An arginine at the end of a strongly basic helical stretch marks this site on the DUF503 domain-containing protein from Clostridia bacterium. The binder is an antibody Fv with a heavy chain (HC) and a light chain (LC). All structures and binding effects here are computed, and none is measured in a laboratory.

Target: MNSLRPGEKKKNMLVGTCFLTLYIHSSISLKDKRRVVQGLCHRLRKRFPVCVAEIDYQEYWQKAGLGVAYLSNESSQIYRVLQQVVNYVDCSADVEIVDFFIEIL

Starting design: VH: QVQLQESGAGLVKPSETLSLTCGVAGGSDGIYFLSWIRQPPGKGLEWIGEIDNGGSTIYNPSLKSRVTISVDTSKSQFSLKLSSVTAADTAVYYCARDDFELGESSDFEYWGQGTLVTVSS VL: DIQMTQSPSILSASVGDRVTITCRASQSVLGRLAWYQQKPGKAPTLVIYDASNLQSGVPSRFSGTESGTEFTLTISSLQPDDFATYYCQQTPGFPDTFGQGTKLEIK

The two are predicted to dock like this:
Amino acid sequence: MNSLRPGEKKKNMLVGTCFLTLYIHSSISLKDKRRVVQGLCHRLRKRFPVCVAEIDYQEYWQKAGLGVAYLSNESSQIYRVLQQVVNYVDCSADVEIVDFFIEIL
Amino acid sequence: QVQLQESGAGLVKPSETLSLTCGVAGGSDGIYFLSWIRQPPGKGLEWIGEIDNGGSTIYNPSLKSRVTISVDTSKSQFSLKLSSVTAADTAVYYCARDDFELGESSDFEYWGQGTLVTVSS
Amino acid sequence: DIQMTQSPSILSASVGDRVTITCRASQSVLGRLAWYQQKPGKAPTLVIYDASNLQSGVPSRFSGTESGTEFTLTISSLQPDDFATYYCQQTPGFPDTFGQGTKLEIK
Repeated sequence: MNSLRPGEKKKNMLVGTCFLTLYIHSSISLKDKRRVVQGLCHRLRKRFPVCVAEIDYQEYWQKAGLGVAYLSNESSQIYRVLQQVVNYVDCSADVEIVDFFIEIL
Repeated sequence: QVQLQESGAGLVKPSETLSLTCGVAGGSDGIYFLSWIRQPPGKGLEWIGEIDNGGSTIYNPSLKSRVTISVDTSKSQFSLKLSSVTAADTAVYYCARDDFELGESSDFEYWGQGTLVTVSS
Repeated sequence: DIQMTQSPSILSASVGDRVTITCRASQSVLGRLAWYQQKPGKAPTLVIYDASNLQSGVPSRFSGTESGTEFTLTISSLQPDDFATYYCQQTPGFPDTFGQGTKLEIK
């Protein structure tokens, strides 16, 4: 079995992440917020081959931090997919994107 | 087994609001998505928007300013309103349901029979 | 928007033929492509999901493949029930978009 030498990376394996900060203007409880966020996460997993979870602001009634990850061998594809995730979320009537950040690890 | 049934007026005057209802019977209590999809006569399909069974919506950007999709969860009844219609909105309107399950792709497994809405003076 | 271009627009074939319908996406759709069959006056029915997975209840003569942004639907031995219009659909690009359709006709 051959392995990479110390410090050597597999050049064609890239992981991109997108962190979205969301405002849920209709939410009046943590239960309301979690229902909206869970629904959105299910939609994202369904539409995109991504990993997604709420990763910040769990205790806020109207704020959520959503983390999305995508694996590819091309950085341009990562930006394209994660931008499509952002575009999809931006069209929701129930959440507003306050901010987002895309990064290749 | 899921059954979907569209209902509403088949003739709408220009500039008025198209209003349709989709009744949903059967199926699991899990998360599912209901979409409205339209097909102009002799043409292809256009996705209008979707709503989950908890009421969260996402709309096609090209129609977002004119579309409202809503749900009455106690009746499992979904509605579509499309305002300011023109002849270009003449189409067969379908509701379609897509059940979510981890590890399976989203696709419209269940469709209503469709209802023709004609926009005419 | 991701454009989905189907070819051919009309395909004439005989019972027993092997037929192939092609759908090309204007950019990557990550394999999230579905095929629908629609008979006149009826709603579409799902045939293939995720490019290659056969929907429950669909005959095994139907299959789907993908190569990059190009997707094919193949019917290995055409039956009378298979004459219909076929649409592809992608979901990862927002909004969802469908191809314009391929009408499969009896020769």

Numbering is sequential along each chain. Binder residues carry HC or LC, and unprefixed residues belong to the target. Each mutant is made from and compared with the working design, the best variant so far.

## Mutant 1

HC p.Ile31Leu + p.Ser106Arg replaces residues resting against His42 and Lys46, respectively. With these replacements, predicted binding goes down. No reliable pose emerges, though an arginine near Lys46 may be repelled.

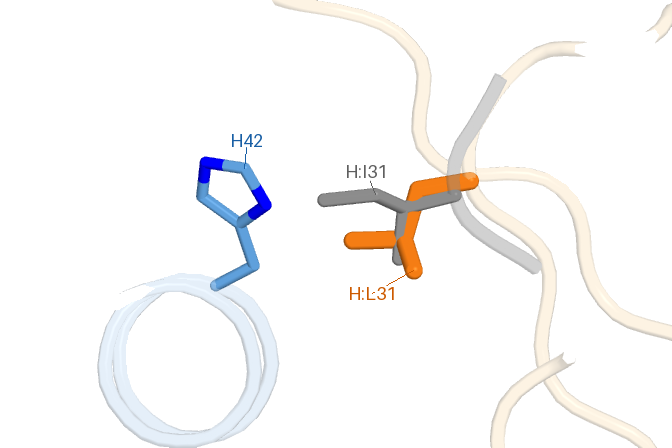
HC p.Ile31Leu beside His42, with the old side chain gray, the new one orange and target residues blue. Only one of the repeated predictions is pictured each time, with dashes for its possible hydrogen bonds; a bond that most other predictions lack is treated as absent in the text.

## Mutant 2

In HC p.Glu50Gln + p.Ser106Trp, the original glutamate forms salt bridges with Arg43 and Arg47 and a hydrogen bond with Tyr88, while the serine touches Lys46. After the change, computed affinity is much lower. The pose is uncertain, and either lost charge or added bulk could be responsible.

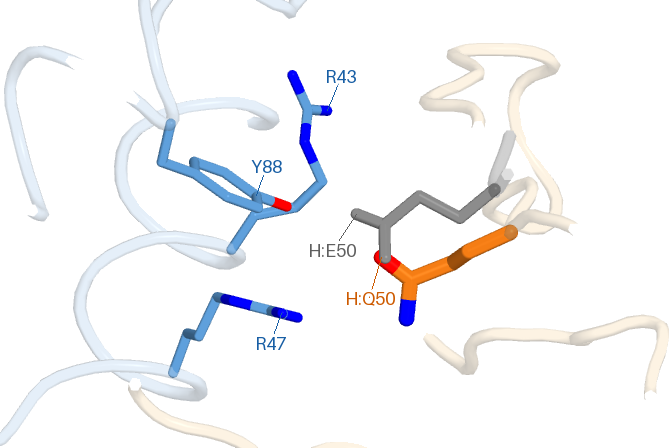
HC p.Glu50Gln with Arg43, Arg47 and Tyr88.

## Mutant 3

HC p.Ile31Ala + p.Ile58Tyr shortens the side chain on His42 and enlarges the one against Arg43 and Tyr88. Predicted affinity is compromised. Without a dependable structure, the cause stays open.

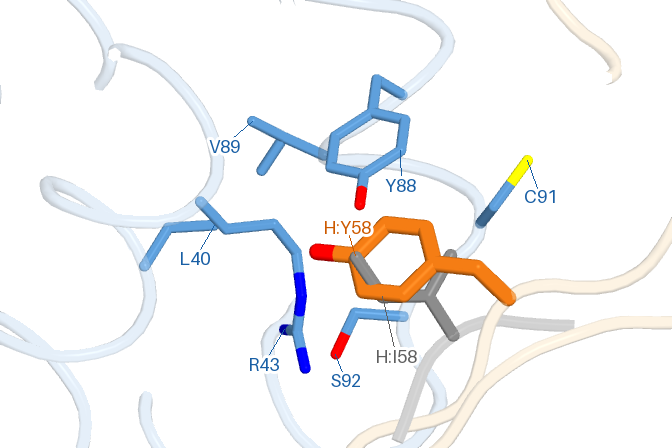
HC p.Ile58Tyr near Leu40, Arg43, Tyr88 and Cys91.

## Mutant 4

HC p.Asp98Gly + p.Phe100Tyr alters CDR-H3, where the aspartate holds Lys46 through a salt bridge and a backbone hydrogen bond, and the phenylalanine lies against His42, Arg45 and Lys46. Modelled binding drops. The complex cannot be placed reliably, but leaving Lys46 without its acidic partner plausibly contributes.

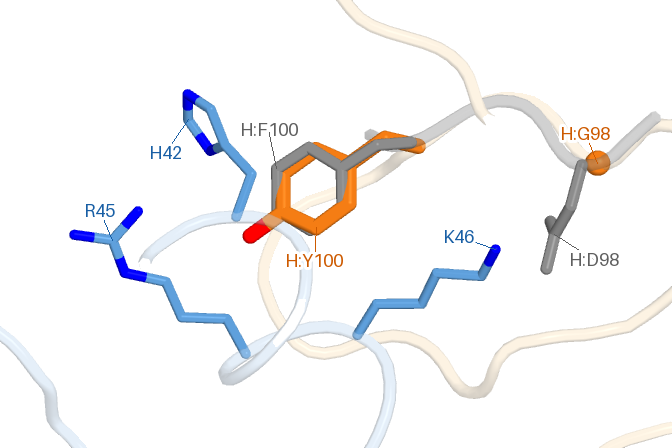
HC p.Asp98Gly + p.Phe100Tyr with His42, Arg45 and Lys46.

## Mutant 5

HC p.Glu50Arg reverses the charge paired with Arg43 and Arg47. Afterward, the expected affinity is far lower. There is no trustworthy pose, but repulsion between arginines is likely. A need for negative charge here would also fit mutant 2.

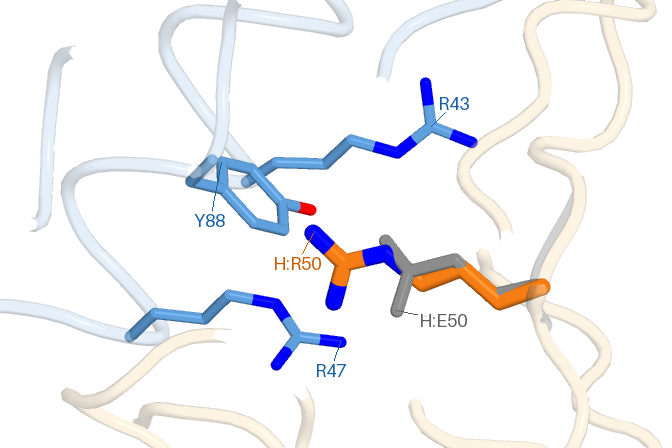
HC p.Glu50Arg laid onto the earlier design's pose, with Arg43, Arg47 and Tyr88.

## Mutant 6

HC p.Phe33Thr removes a CDR-H1 ring that touches His42, Arg43 and Lys46. Predicted affinity improves, and this becomes the working design. The threonine touches only Arg43, while HC Glu50 settles against Arg43 and Tyr88, and HC Tyr59 gains a backbone-to-backbone hydrogen bond with Cys91. Some packing on Lys46 and Phe48 is lost. The ring may be too bulky to let its neighbours seat well.

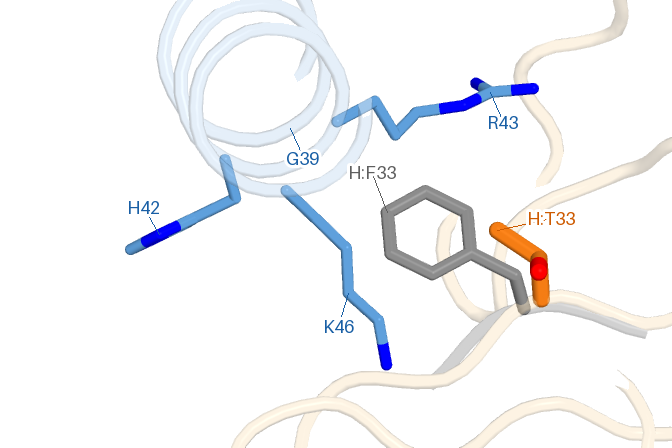
HC p.Phe33Thr with Gly39, His42, Arg43 and Lys46.

## Mutant 7

HC p.Thr33Ile + p.Asn53Ser replaces the threonine on Arg43 and an asparagine with no consistent target contact. Computed binding goes up, and both replacements are carried forward. HC Ile33 reaches His42 as well as Arg43, and HC Ser53 makes a backbone hydrogen bond with Arg35. Elsewhere, HC Ile31 gains Gln38, HC Asp52 gains Gly39 and HC Asp98 bonds to His42, while HC Glu50 releases Arg43. Isoleucine may restore packing without a ring's bulk, though either replacement could account for the gain.

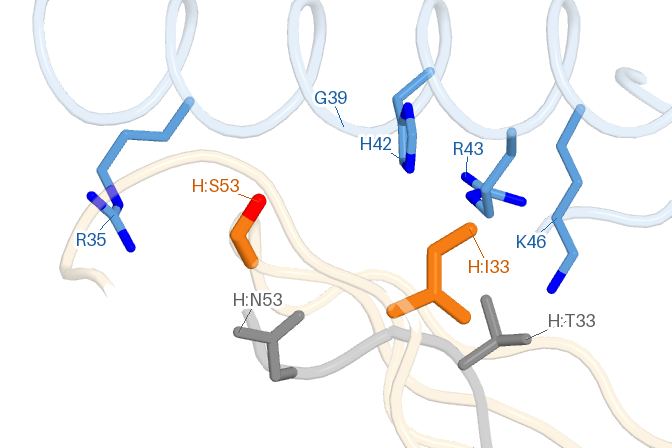
HC p.Thr33Ile + p.Asn53Ser with Arg35, Gly39, His42 and Arg43.

## Mutant 8

HC p.Phe100Tyr adds a hydroxyl to a ring that now rests only on His42. After this replacement, predicted affinity is lower. Tyrosine keeps that contact and HC Glu50 regains its Arg43 salt bridge, so the contacts do not explain the decline.

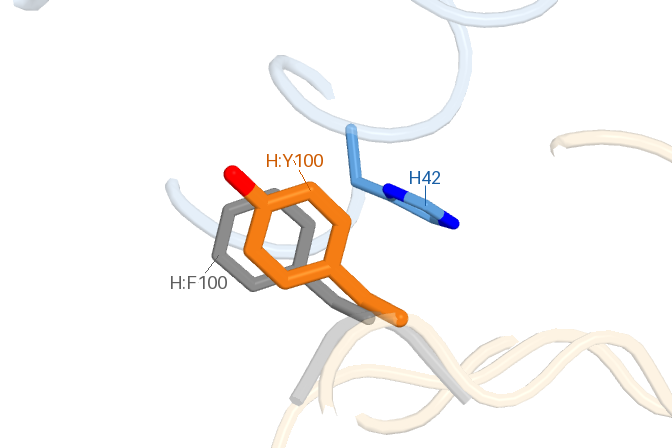
HC p.Phe100Tyr beside His42.

## Mutant 9

HC p.Asp52Tyr + p.Ile58Arg changes CDR-H2. The aspartate touches Gly39 and pairs with Arg43, and the isoleucine covers Tyr88 and Cys91. Computed affinity is severely compromised. No clear pose results, but removing an acid and putting positive charge on a nonpolar patch could both be costly at this basic site.

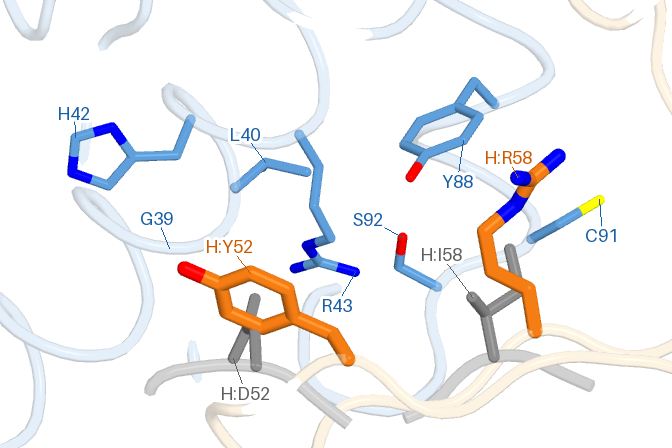
HC p.Asp52Tyr + p.Ile58Arg with Gly39, Arg43, Tyr88 and Cys91.

## Mutant 10

HC p.Ile33Val + LC p.Thr91Ser trims the isoleucine on His42 and Arg43 and the threonine on Arg47. Make both replacements and modelled binding falls. HC Val33 no longer reaches His42, and LC Ser91 keeps the backbone hydrogen bond with Arg47 but stops packing against it. Each side chain is a methyl group smaller, which probably loosens the fit.

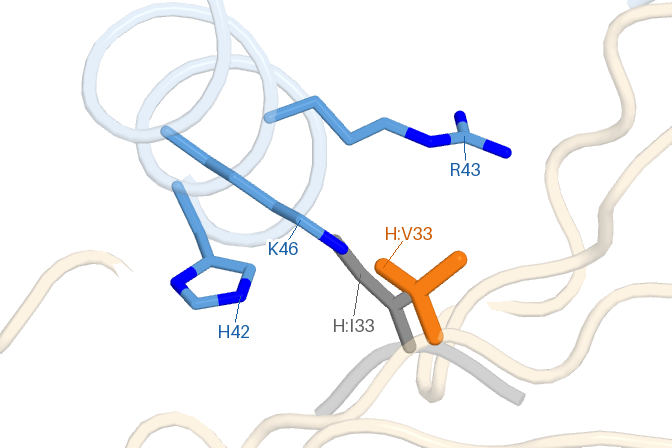
HC p.Ile33Val with His42, Arg43 and Lys46.

## Mutant 11

LC p.Arg32Glu replaces a CDR-L1 arginine that hydrogen-bonds to the backbone of Arg45 and Phe48 and leans on Pro49. The predicted affinity is then much lower. Glutamate only grazes Lys46 and Arg47. Although the site is basic, this position apparently faces backbone carbonyls, which need hydrogen bond donors that glutamate cannot supply.

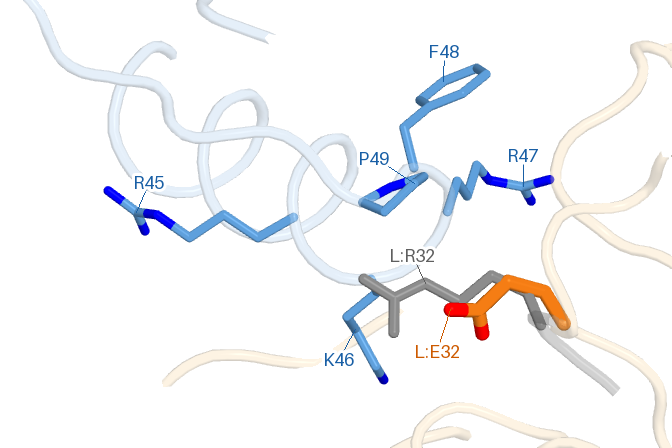
LC p.Arg32Glu with the stretch from Arg45 to Pro49.

## Mutant 12

HC p.Ile31Gln puts an amide where isoleucine meets Gln38 and His42. Expected affinity is reduced. Glutamine retains only His42, and the contacts of HC Ile33 with His42, HC Asp52 with Gly39 and HC Ser53 with Arg35 disappear. These shifts need not be the cause, as a flexible amide may simply be a poorer partner for His42.

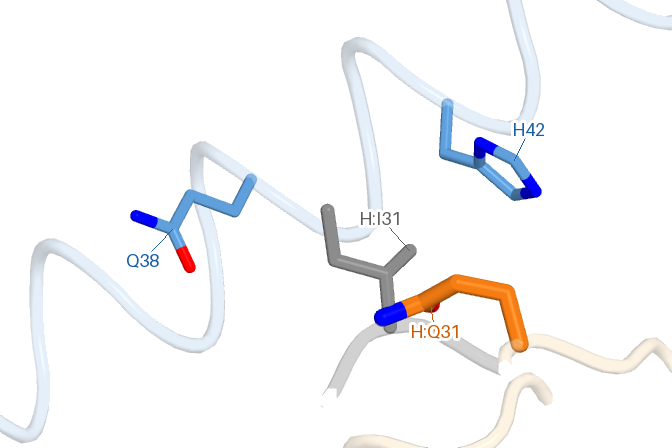
HC p.Ile31Gln with Gln38 and His42.

## Mutant 13

LC p.Arg32Gly + p.Asp96Ser removes the arginine bonded to the target backbone and an aspartate paired with Arg47. Predicted binding goes down sharply. The pose is unresolved, and losing either polar anchor could contribute.

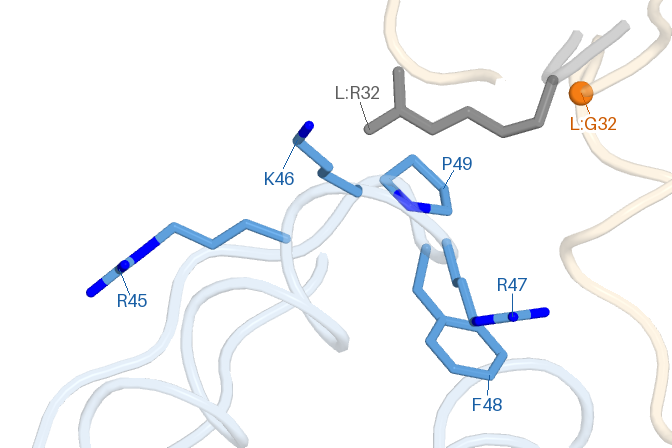
LC p.Arg32Gly with Arg45, Arg47, Phe48 and Pro49.

## Mutant 14

HC p.Ile31His + LC p.Leu30Val replaces the isoleucine on Gln38 and His42 and a leucine on Pro49 and Val81. Afterward, computed affinity is about the same, and the working design stays. HC His31 keeps only His42 and LC Val30 only Pro49, while HC Thr57 gains a backbone hydrogen bond with Asp94. The contacts lost in mutant 12 go here too, so those losses alone do not explain that result.

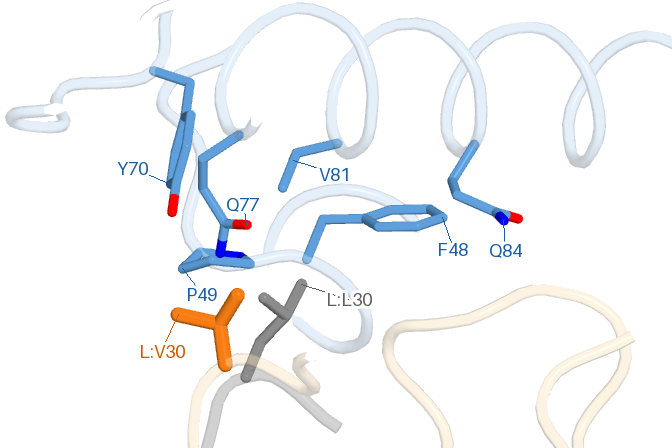
LC p.Leu30Val near Phe48, Pro49 and Val81.

## Mutant 15

LC p.Arg32Tyr puts a ring in place of the arginine that grips the Arg45 and Phe48 backbone. Modelled affinity is compromised. Tyrosine lies against Arg47, Phe48 and Pro49 without those hydrogen bonds. Packing seems to compensate only in part, consistent with the larger penalty for glutamate.

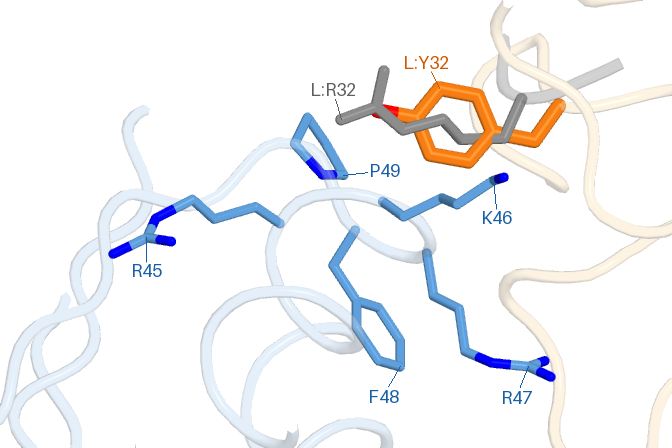
LC p.Arg32Tyr with the stretch from Arg45 to Pro49.

## Mutant 16

HC p.Phe100Leu + p.Phe108Gln replaces the ring on His42 and another that merely brushes Lys46. Predicted binding rises, and both replacements are kept. HC Leu100 still meets His42, and HC Gln108 has no consistent target contact. A ring therefore seems unnecessary at HC 100, but the contacts do not explain the gain or assign it to either replacement.

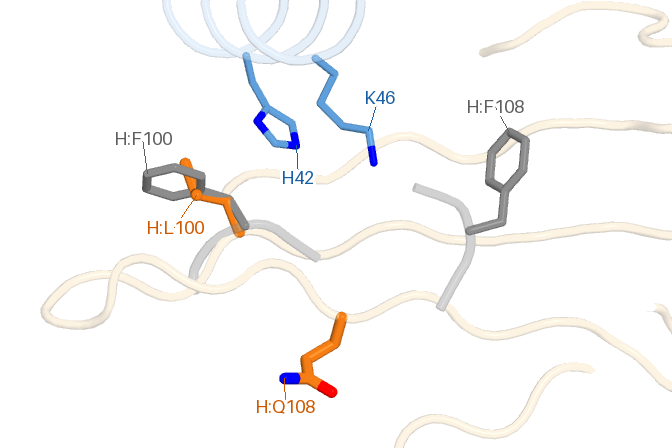
HC p.Phe100Leu + p.Phe108Gln with His42 and Lys46.

## What the target favors

Mutant 16 ranks highest, with predicted binding far better than the starting design's. It carries HC p.Phe33Ile + p.Asn53Ser + p.Phe100Leu + p.Phe108Gln.

Final design: VH: QVQLQESGAGLVKPSETLSLTCGVAGGSDGIYILSWIRQPPGKGLEWIGEIDSGGSTIYNPSLKSRVTISVDTSKSQFSLKLSSVTAADTAVYYCARDDLELGESSDQEYWGQGTLVTVSS VL: DIQMTQSPSILSASVGDRVTITCRASQSVLGRLAWYQQKPGKAPTLVIYDASNLQSGVPSRFSGTESGTEFTLTISSLQPDDFATYYCQQTPGFPDTFGQGTKLEIK

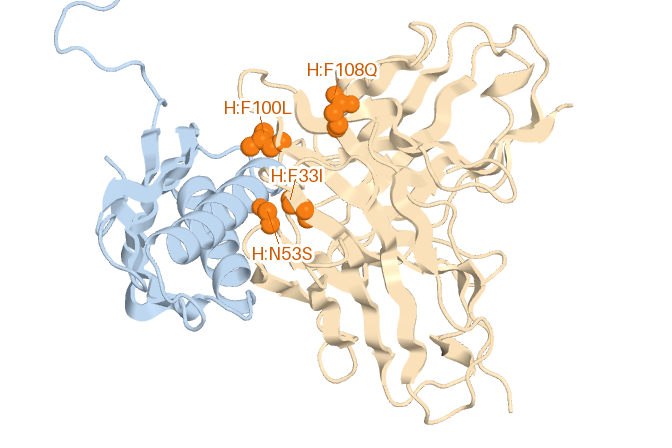
The whole final complex, with the target pale blue, the binder pale orange and side chains that differ from the start as orange spheres.

The predictions favor acids facing the basic helix: HC Glu50 and LC Asp96 at Arg47, HC Asp52 at Arg43, and HC Asp98 at Lys46. Of these, only HC Glu50 is tested alone. Where the target presents backbone at Arg45 to Phe48, they favor a hydrogen bond donor, LC Arg32, despite its positive charge.

Around His42, medium-sized nonpolar side chains suit the models, with isoleucine at HC 31 and HC 33 and leucine at HC 100. HC Ile58 and LC Phe94 cover Tyr88 and Cys91, and LC Leu30 covers Pro49 and Val81.

The predictions argue most strongly against reversing the charge at HC 50 or LC 32. They also disfavor phenylalanine at HC 33, glutamine at HC 31, and tyrosine at HC 100 or LC 32. Paired replacements further suggest avoiding the loss of interface acids and the addition of positive charge beside the target's basic side chains.